# A nanobody against an AtuA-like ferredoxin-fold protein

The nanobody covers a patch of strands, with adjoining loops and helical residues, on an AtuA-like ferredoxin-fold domain-containing protein from Actinomycetes. All structures and outcomes here come from computational predictions of the interface, not from measurements.

Target: MGMIRSELGQLAYARSGDKGGNANVGLWIPQGKPDAAVDWLLATVTEEWVKTLIPEAADMPVDIVPLPNLRGVNVVIHGWLGAGVAEGVRFDPQAKGLGEWLRARIIDIPEDLLGKDAL

Starting nanobody: EVQLLESGGGEVQPGGSLRLSCAASGFIFSEADVSWYRQAPGKQREWVSIITDKGSTYYAESVKGRFTISRDNAKNTLYLQMSSLRAEDTAVYYCARIEKDPETLRDNPRTYWGQGTLVTVKP

Modelled complex:
């Protein structure tokens, strides 16, 4: 399977926010994308993957909650809002931009999941 | 109310096998997605596998091909068959029930945890 560097947002929608001092990111594969993209998402989104893309979370607990009936995964970053990250460098006090920021990350995606529009 | 009780942990040599069980009560098991997580010493709890109410299964990449999740709805029991065990599989294994509400993509998912069962794979 060939890999291509592309924005995560070519496959996944995201929504994020805050609850109880934590950041909450839902990532999901919209209808119309291949079911194999759901398998890819659940296999790819790990604590390590999240901390690589969001280095501010390196010392924070990160929970990965698969939601396959919703074609998605929820990522909980504990203590995000209490660490000053949301109010400082990112200027995102309710973590509402975190999901869209993640969608803009350039990552390795299997070419089969993107079709001919990968470029 | 929601109770999840794991069992079957123990000490095993590398390459060995174990079968974990999770007895569930306090909810309609057959309508729930249920999962396994694990926590190795000094590490965060990590997701291992999930089986949906319809029987679809998903695995973390690190355990694919070695672990098999299954359920017995008549017995309200979740299973994890582990084979080809490695030292890095040493962890406390937790059974979990994840709330299926469509709103969980927008909010913190509500997860109910068991007490855990220890699996030790000798070096």
């Amino acid at each position: 399977m060939g890999m291509i560097r592309s924005e995560l947002g070519q496959l996944a929608y995201a929504r994020s926010g805050d609850k109880g001092g934590n950041a909450n990111v839902g990532l999901w594969i919209p209808q119309g994308k291949p079911d194999a993209a759901v398998d890819w998402l659940l296999a790819t989104v790990t604590e390590e993957w999240v901390k690589t893309l969001i280095p501010e979370a390196a010392d924070m607990p990160v929970d990965i909650v698969p939601l396959p009936n919703l074609r998605g995964v929820n990522v909980v970053i504990h203590g995000w809002l209490g660490a000053g990250v949301a109010e400082g460098v990112r200027f995102d006090p309710q973590a509402k931009g975190l999901g869209e920021w993640l969608r803009a990350r350039i990552i390795d995606i299997p070419e089969d999941l993107l079709g001919k529009d990968a470029l | 109310e929601v109770q999840l009780l794991e069992s079957g942990g123990g000490e095993v040599q590398p390459g060995g096998s174990l079968r974990l069980s999770c007895a569930a009560s306090g909810f309609i098991f057959s309508e729930a997605d249920v999962s396994w997580y694990r926590q190795a010493p000094g590490k965060q709890r990590e997701w291992v596998s999930i089986i949906t109410d319809k029987g679809s299964t998903y695995y973390a990449e690190s355990v694919k091909g070695r672990f098999t999740i299954s359920r017995d709805n008549a017995k309200n029991t979740l299973y994890l068959q582990m084979s080809s065990l490695r030292a890095e599989d040493t962890a406390v294994y937790y059974c979990a029930r994840i709330e299926k509400d469509p709103e969980t993509l927008r909010d913190n998912p509500r997860t109910y945890w068991g007490q855990g069962t220890l699996v030790t794979v000798k070096p």

Numbering is sequential along each chain. Every variant is made from and compared with the parent sequence, the best nanobody so far.

## CDR2 and CDR3 across the patch

What does T52->H + Y58->V + R106->E do? Binder T52 touches target P68 and N69, binder Y58 meets target D39, L42 and P68, and binder R106 lies against the similarly charged target R15.

Result: The variant scores far below the parent sequence and has no reliable predicted placement. Glutamate should suit a nearby arginine, so the CDR2 changes may be responsible, but neither is tested alone.

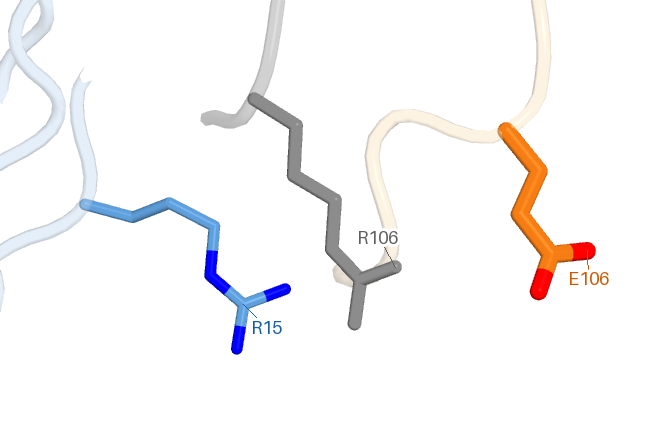
R106->E laid onto the parent's pose near target R15, with the old side chain gray, the new one orange and the target blue. Here and below, any dashes link polar atoms that lie close in one sampled model; the text counts only contacts that most of the models share.

How does D101->E + N108->D fare in CDR3? Binder D101 grazes target L70, while binder N108 touches target K19 and hydrogen-bonds to target N24.

Result: It ranks worse. Its position on the target is uncertain, leaving no contacts to explain why.

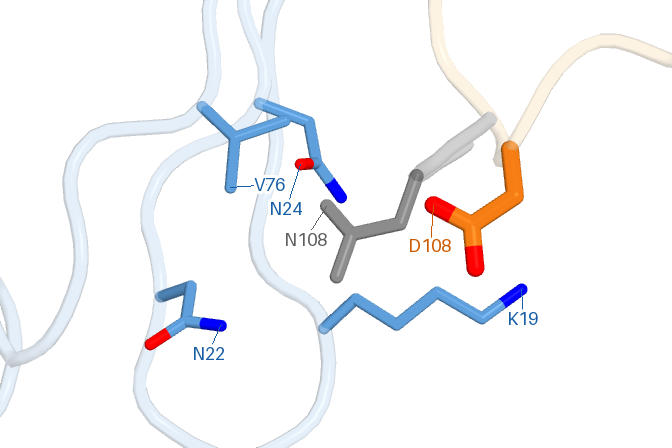
N108->D near target K19 and N24.

What about T52->D + D107->E? Binder T52 rests on target P68 and N69, and binder D107 hydrogen-bonds through its backbone to target N24 and N74.

Result: The pair is expected to hurt, and no dependable pose emerges. Placing a charge against the target's nonpolar proline may be costly.

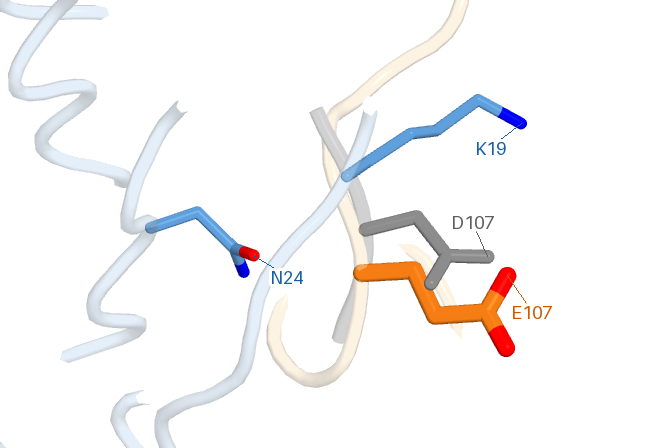
D107->E near target K19 and N24.

Where does Y58->E + L105->I rank? Binder Y58 contacts target D39, L42 and P68, while binder L105 meets target W28, L67 and L70.

Result: It scores below the parent sequence, with its docking unresolved. Repulsion between the new glutamate and target D39 is one possible cause.

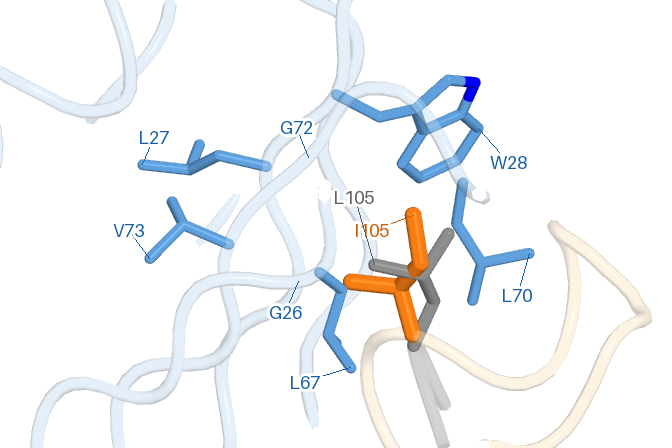
L105->I near target W28, L67 and L70.

## CDR3 and the target's strands

What follows from K100->V + N108->S? Binder K100 brushes target N69, and binder N108 lies against target K19 and N24, hydrogen-bonding to the latter.

Result: This variant ranks better and becomes the parent sequence. Valine rests against target L70, while serine only skims target K19 and N24. The hydrogen bonds from binder positions 107 and 108 to target N24 disappear, so the new hydrophobic contact may outweigh them.

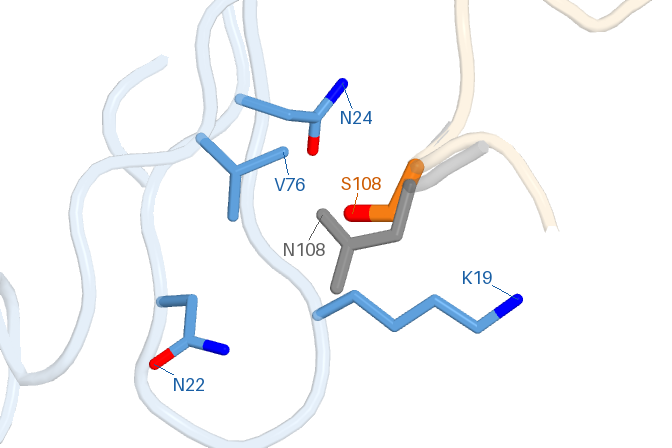
N108->S near target K19 and N24.

How does I98->T + R106->F + P109->V compare? Binder I98 touches target V65, binder R106 sits against target R15, and binder P109 contacts target V65 and N74.

Result: It scores far above the parent sequence and is carried forward. Phenylalanine settles against target G26, W28, L67, L70 and N74, taking over some contacts from binder L105, and its backbone hydrogen-bonds to target N24. Valine touches target L67 and N74, with a backbone hydrogen bond to target K19. Threonine makes only glancing contact, and binder Y37 loses its hydrogen bond to the backbone of target I64.

Target R15 now forms a salt bridge with binder D107. Covering a hydrophobic patch and exchanging repulsion for attraction probably explain the gain, though no substitution is isolated.

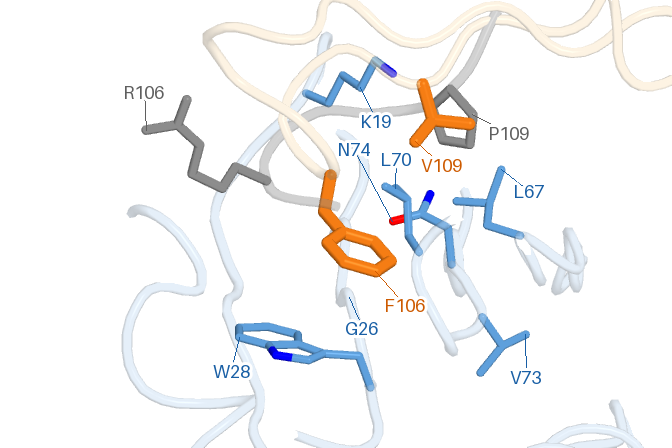
R106->F + P109->V among target K19, W28, L67, L70 and N74.

## CDR2 and the base of CDR3

What happens with Y58->F + R110->A? Binder Y58 leans on target L42 and P68, and binder R110 just reaches target K19.

Result: The variant ranks far worse. Phenylalanine keeps the tyrosine's partners, alanine has no stable contact, and binder E61 leaves target A43. These modest changes do not explain so large a drop.

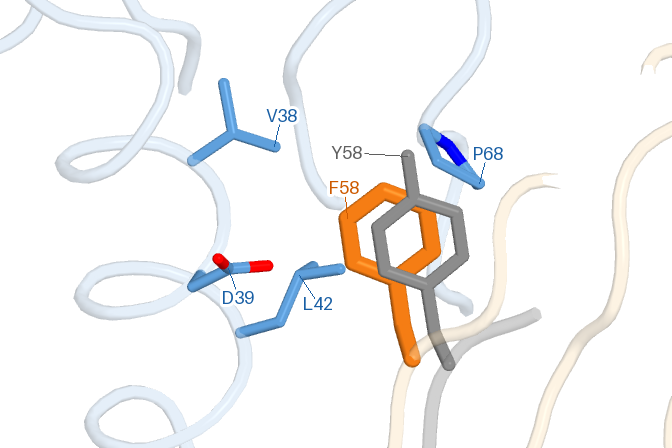
Y58->F near target D39, L42 and P68.

What does T98->I + S108->G + T111->L bring? Binder T98 lightly touches target V65 and L67, binder S108 skims target K19, and binder T111 grazes target V65.

Result: The combination is expected to help and becomes the parent sequence. The restored isoleucine and the leucine both press against target V65, while glycine stays near target K19. In the framework, binder Y37 regains its hydrogen bond, binder Q44 forms one with target K51, and binder R45 makes a salt bridge with target D63. Larger nonpolar side chains plausibly cover the target's valine better than threonines do.

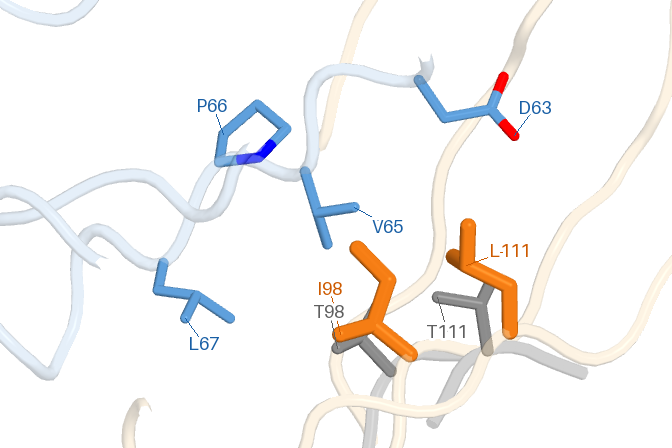
T98->I + T111->L near target D63, V65, P66 and L67.

How does T52->D + D53->T + D107->E fare? Binder T52 contacts target P68 and N69, and binder D53 hydrogen-bonds to that asparagine. Binder D107 has a salt bridge to target R15 and a backbone hydrogen bond to target K19.

Result: It falls far below the parent sequence. Target N69 loses its hydrogen bonds from binder positions 33 and 53. The longer glutamate still touches target R15 but makes its salt bridge with target K96. Disrupting these polar contacts is a likely cause.

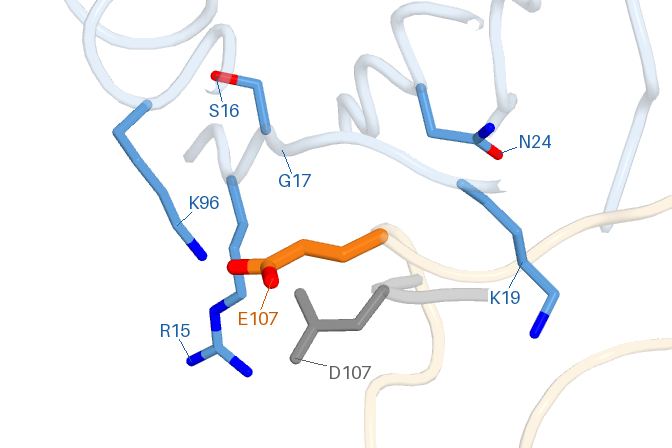
D107->E near target R15, S16 and K96.

And T52->A + Y58->R + L111->I? Binder T52 meets target P68 and N69, binder Y58 meets target L42 and P68, and binder L111 covers target V65.

Result: This set ranks worse. Most packing survives and isoleucine also reaches target D63, but target N69 loses both its contact with binder position 52 and its hydrogen bond from binder D33. A looser hold on that loop may be the cost.

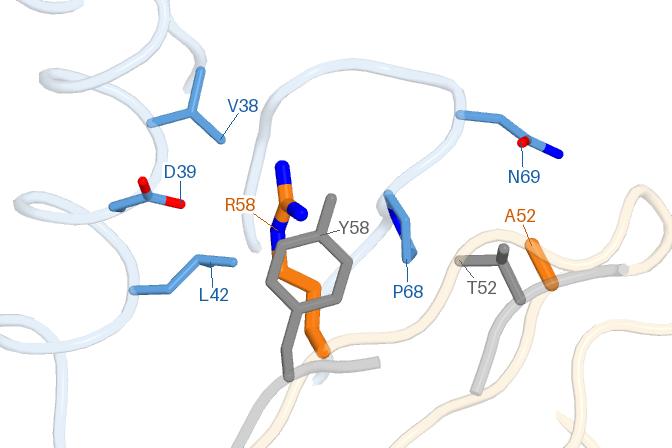
T52->A + Y58->R near target L42, P68 and N69.

## CDR1 with the other loops

What is the effect of D33->P + V109->I? Binder D33 hydrogen-bonds to target N69, and binder V109 now rests on target V65 and N74.

Result: The pair is expected to hurt greatly. Isoleucine keeps the valine's partners, but proline makes no lasting contact, and binder Q44 separates from target V62. Proline's side chain cannot hydrogen-bond, which probably contributes.

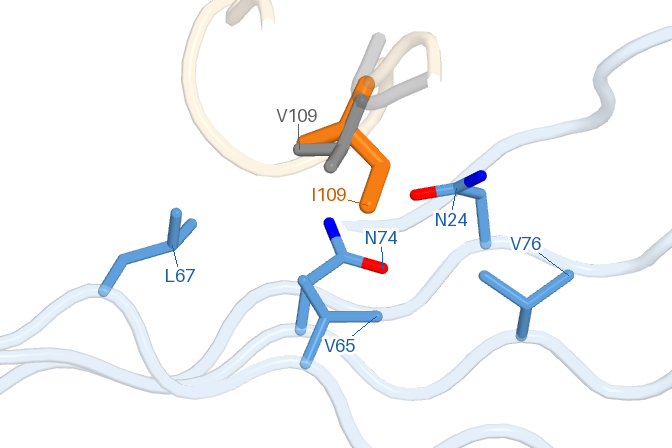
V109->I near target V65 and N74.

Where does D33->Q + I50->W land? Binder D33 bonds to target N69, while binder I50 in CDR2 lies against target P66 and P68.

Result: It scores far below the parent sequence. Glutamine only brushes target N69. Tryptophan adds contact with target L67, and binder Q44 trades its hydrogen bond to target K51 for one to target E47. The lost asparagine bond may matter, as may a shift forced by the bulky ring.

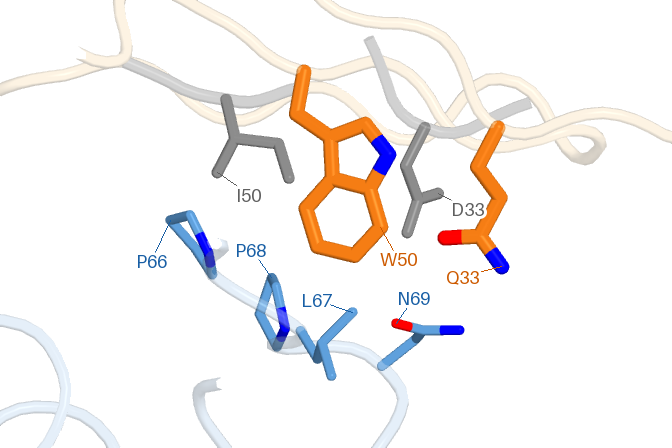
D33->Q + I50->W beside target P66, L67, P68 and N69.

What comes of D33->S + L111->H? Binder D33 hydrogen-bonds to target N69, and binder L111 sits on target V65.

Result: The variant ranks far worse and cannot be placed with confidence. Serine may be too short for the bond, and histidine too polar for the valine.

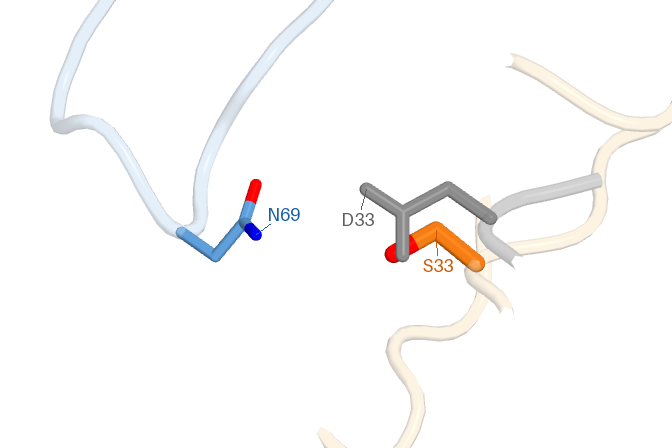
D33->S near target N69.

How does D33->Q + D53->N + F106->I compare? Both binder aspartates hydrogen-bond to target N69. Binder F106 covers target G26, W28, L67, L70 and G72, with backbone hydrogen bonds to target N24 and N74.

Result: It scores below the parent sequence. Asparagine keeps the bond to target N69, while glutamine bonds to the backbone of target P66 instead. Isoleucine reaches the same patch but loses the backbone bond to target N24, and may fill the space less fully than a ring.

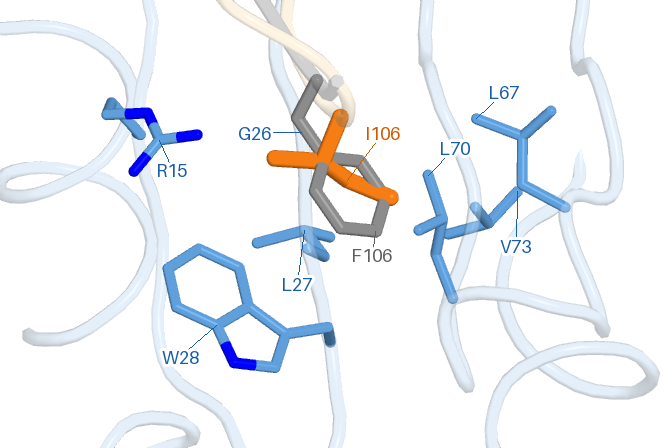
F106->I near target G26, W28, L67 and L70.

What about D33->K + F106->L? Binder D33 bonds to target N69, and binder F106 spans the patch around target W28.

Result: This variant ranks far worse. Lysine lies against target L67 without the asparagine bond. Leucine keeps target W28, L67 and L70 but loses target G26, G72 and N24, and binder R45 loses its salt bridge. Thinner packing and missing polar contacts probably combine.

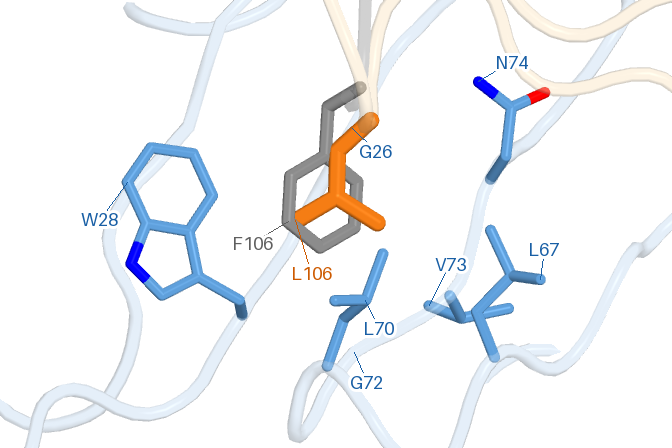
F106->L near target G26, W28, L67, L70 and G72.

## The whole interface

The best design carries K100->V + R106->F + N108->G + P109->V + T111->L. It ranks far better than the start, and its interface is confidently predicted.

Final nanobody: EVQLLESGGGEVQPGGSLRLSCAASGFIFSEADVSWYRQAPGKQREWVSIITDKGSTYYAESVKGRFTISRDNAKNTLYLQMSSLRAEDTAVYYCARIEVDPETLFDGVRLYWGQGTLVTVKP

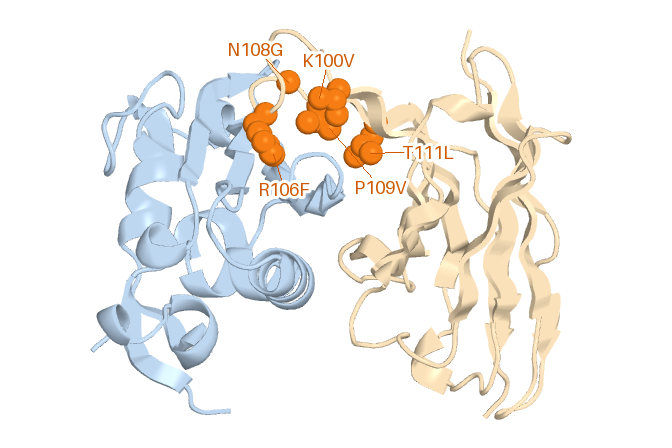
The final complex, with the target pale blue, the binder pale orange and side chains that differ from the start as orange spheres.

Because substitutions always come in groups, preferences at single positions are inferences. The predictions favor a largely hydrophobic CDR3: phenylalanine at binder 106 over the patch around target W28, and aliphatic side chains at binder 98, 109 and 111 around target V65. Valine at binder 100 and a small residue at binder 108 fit this arrangement.

Around that core, they favor binder D107 paired with target R15, binder D33 and D53 hydrogen-bonded to target N69, and binder I50, T52 and Y58 against target P68. The binder's framework adds polar contacts through Y37, Q44 and R45. The predictions argue against a positive charge beside target R15, a smaller aliphatic residue in place of binder F106, replacing binder Y58, and loosening the contacts around target N69.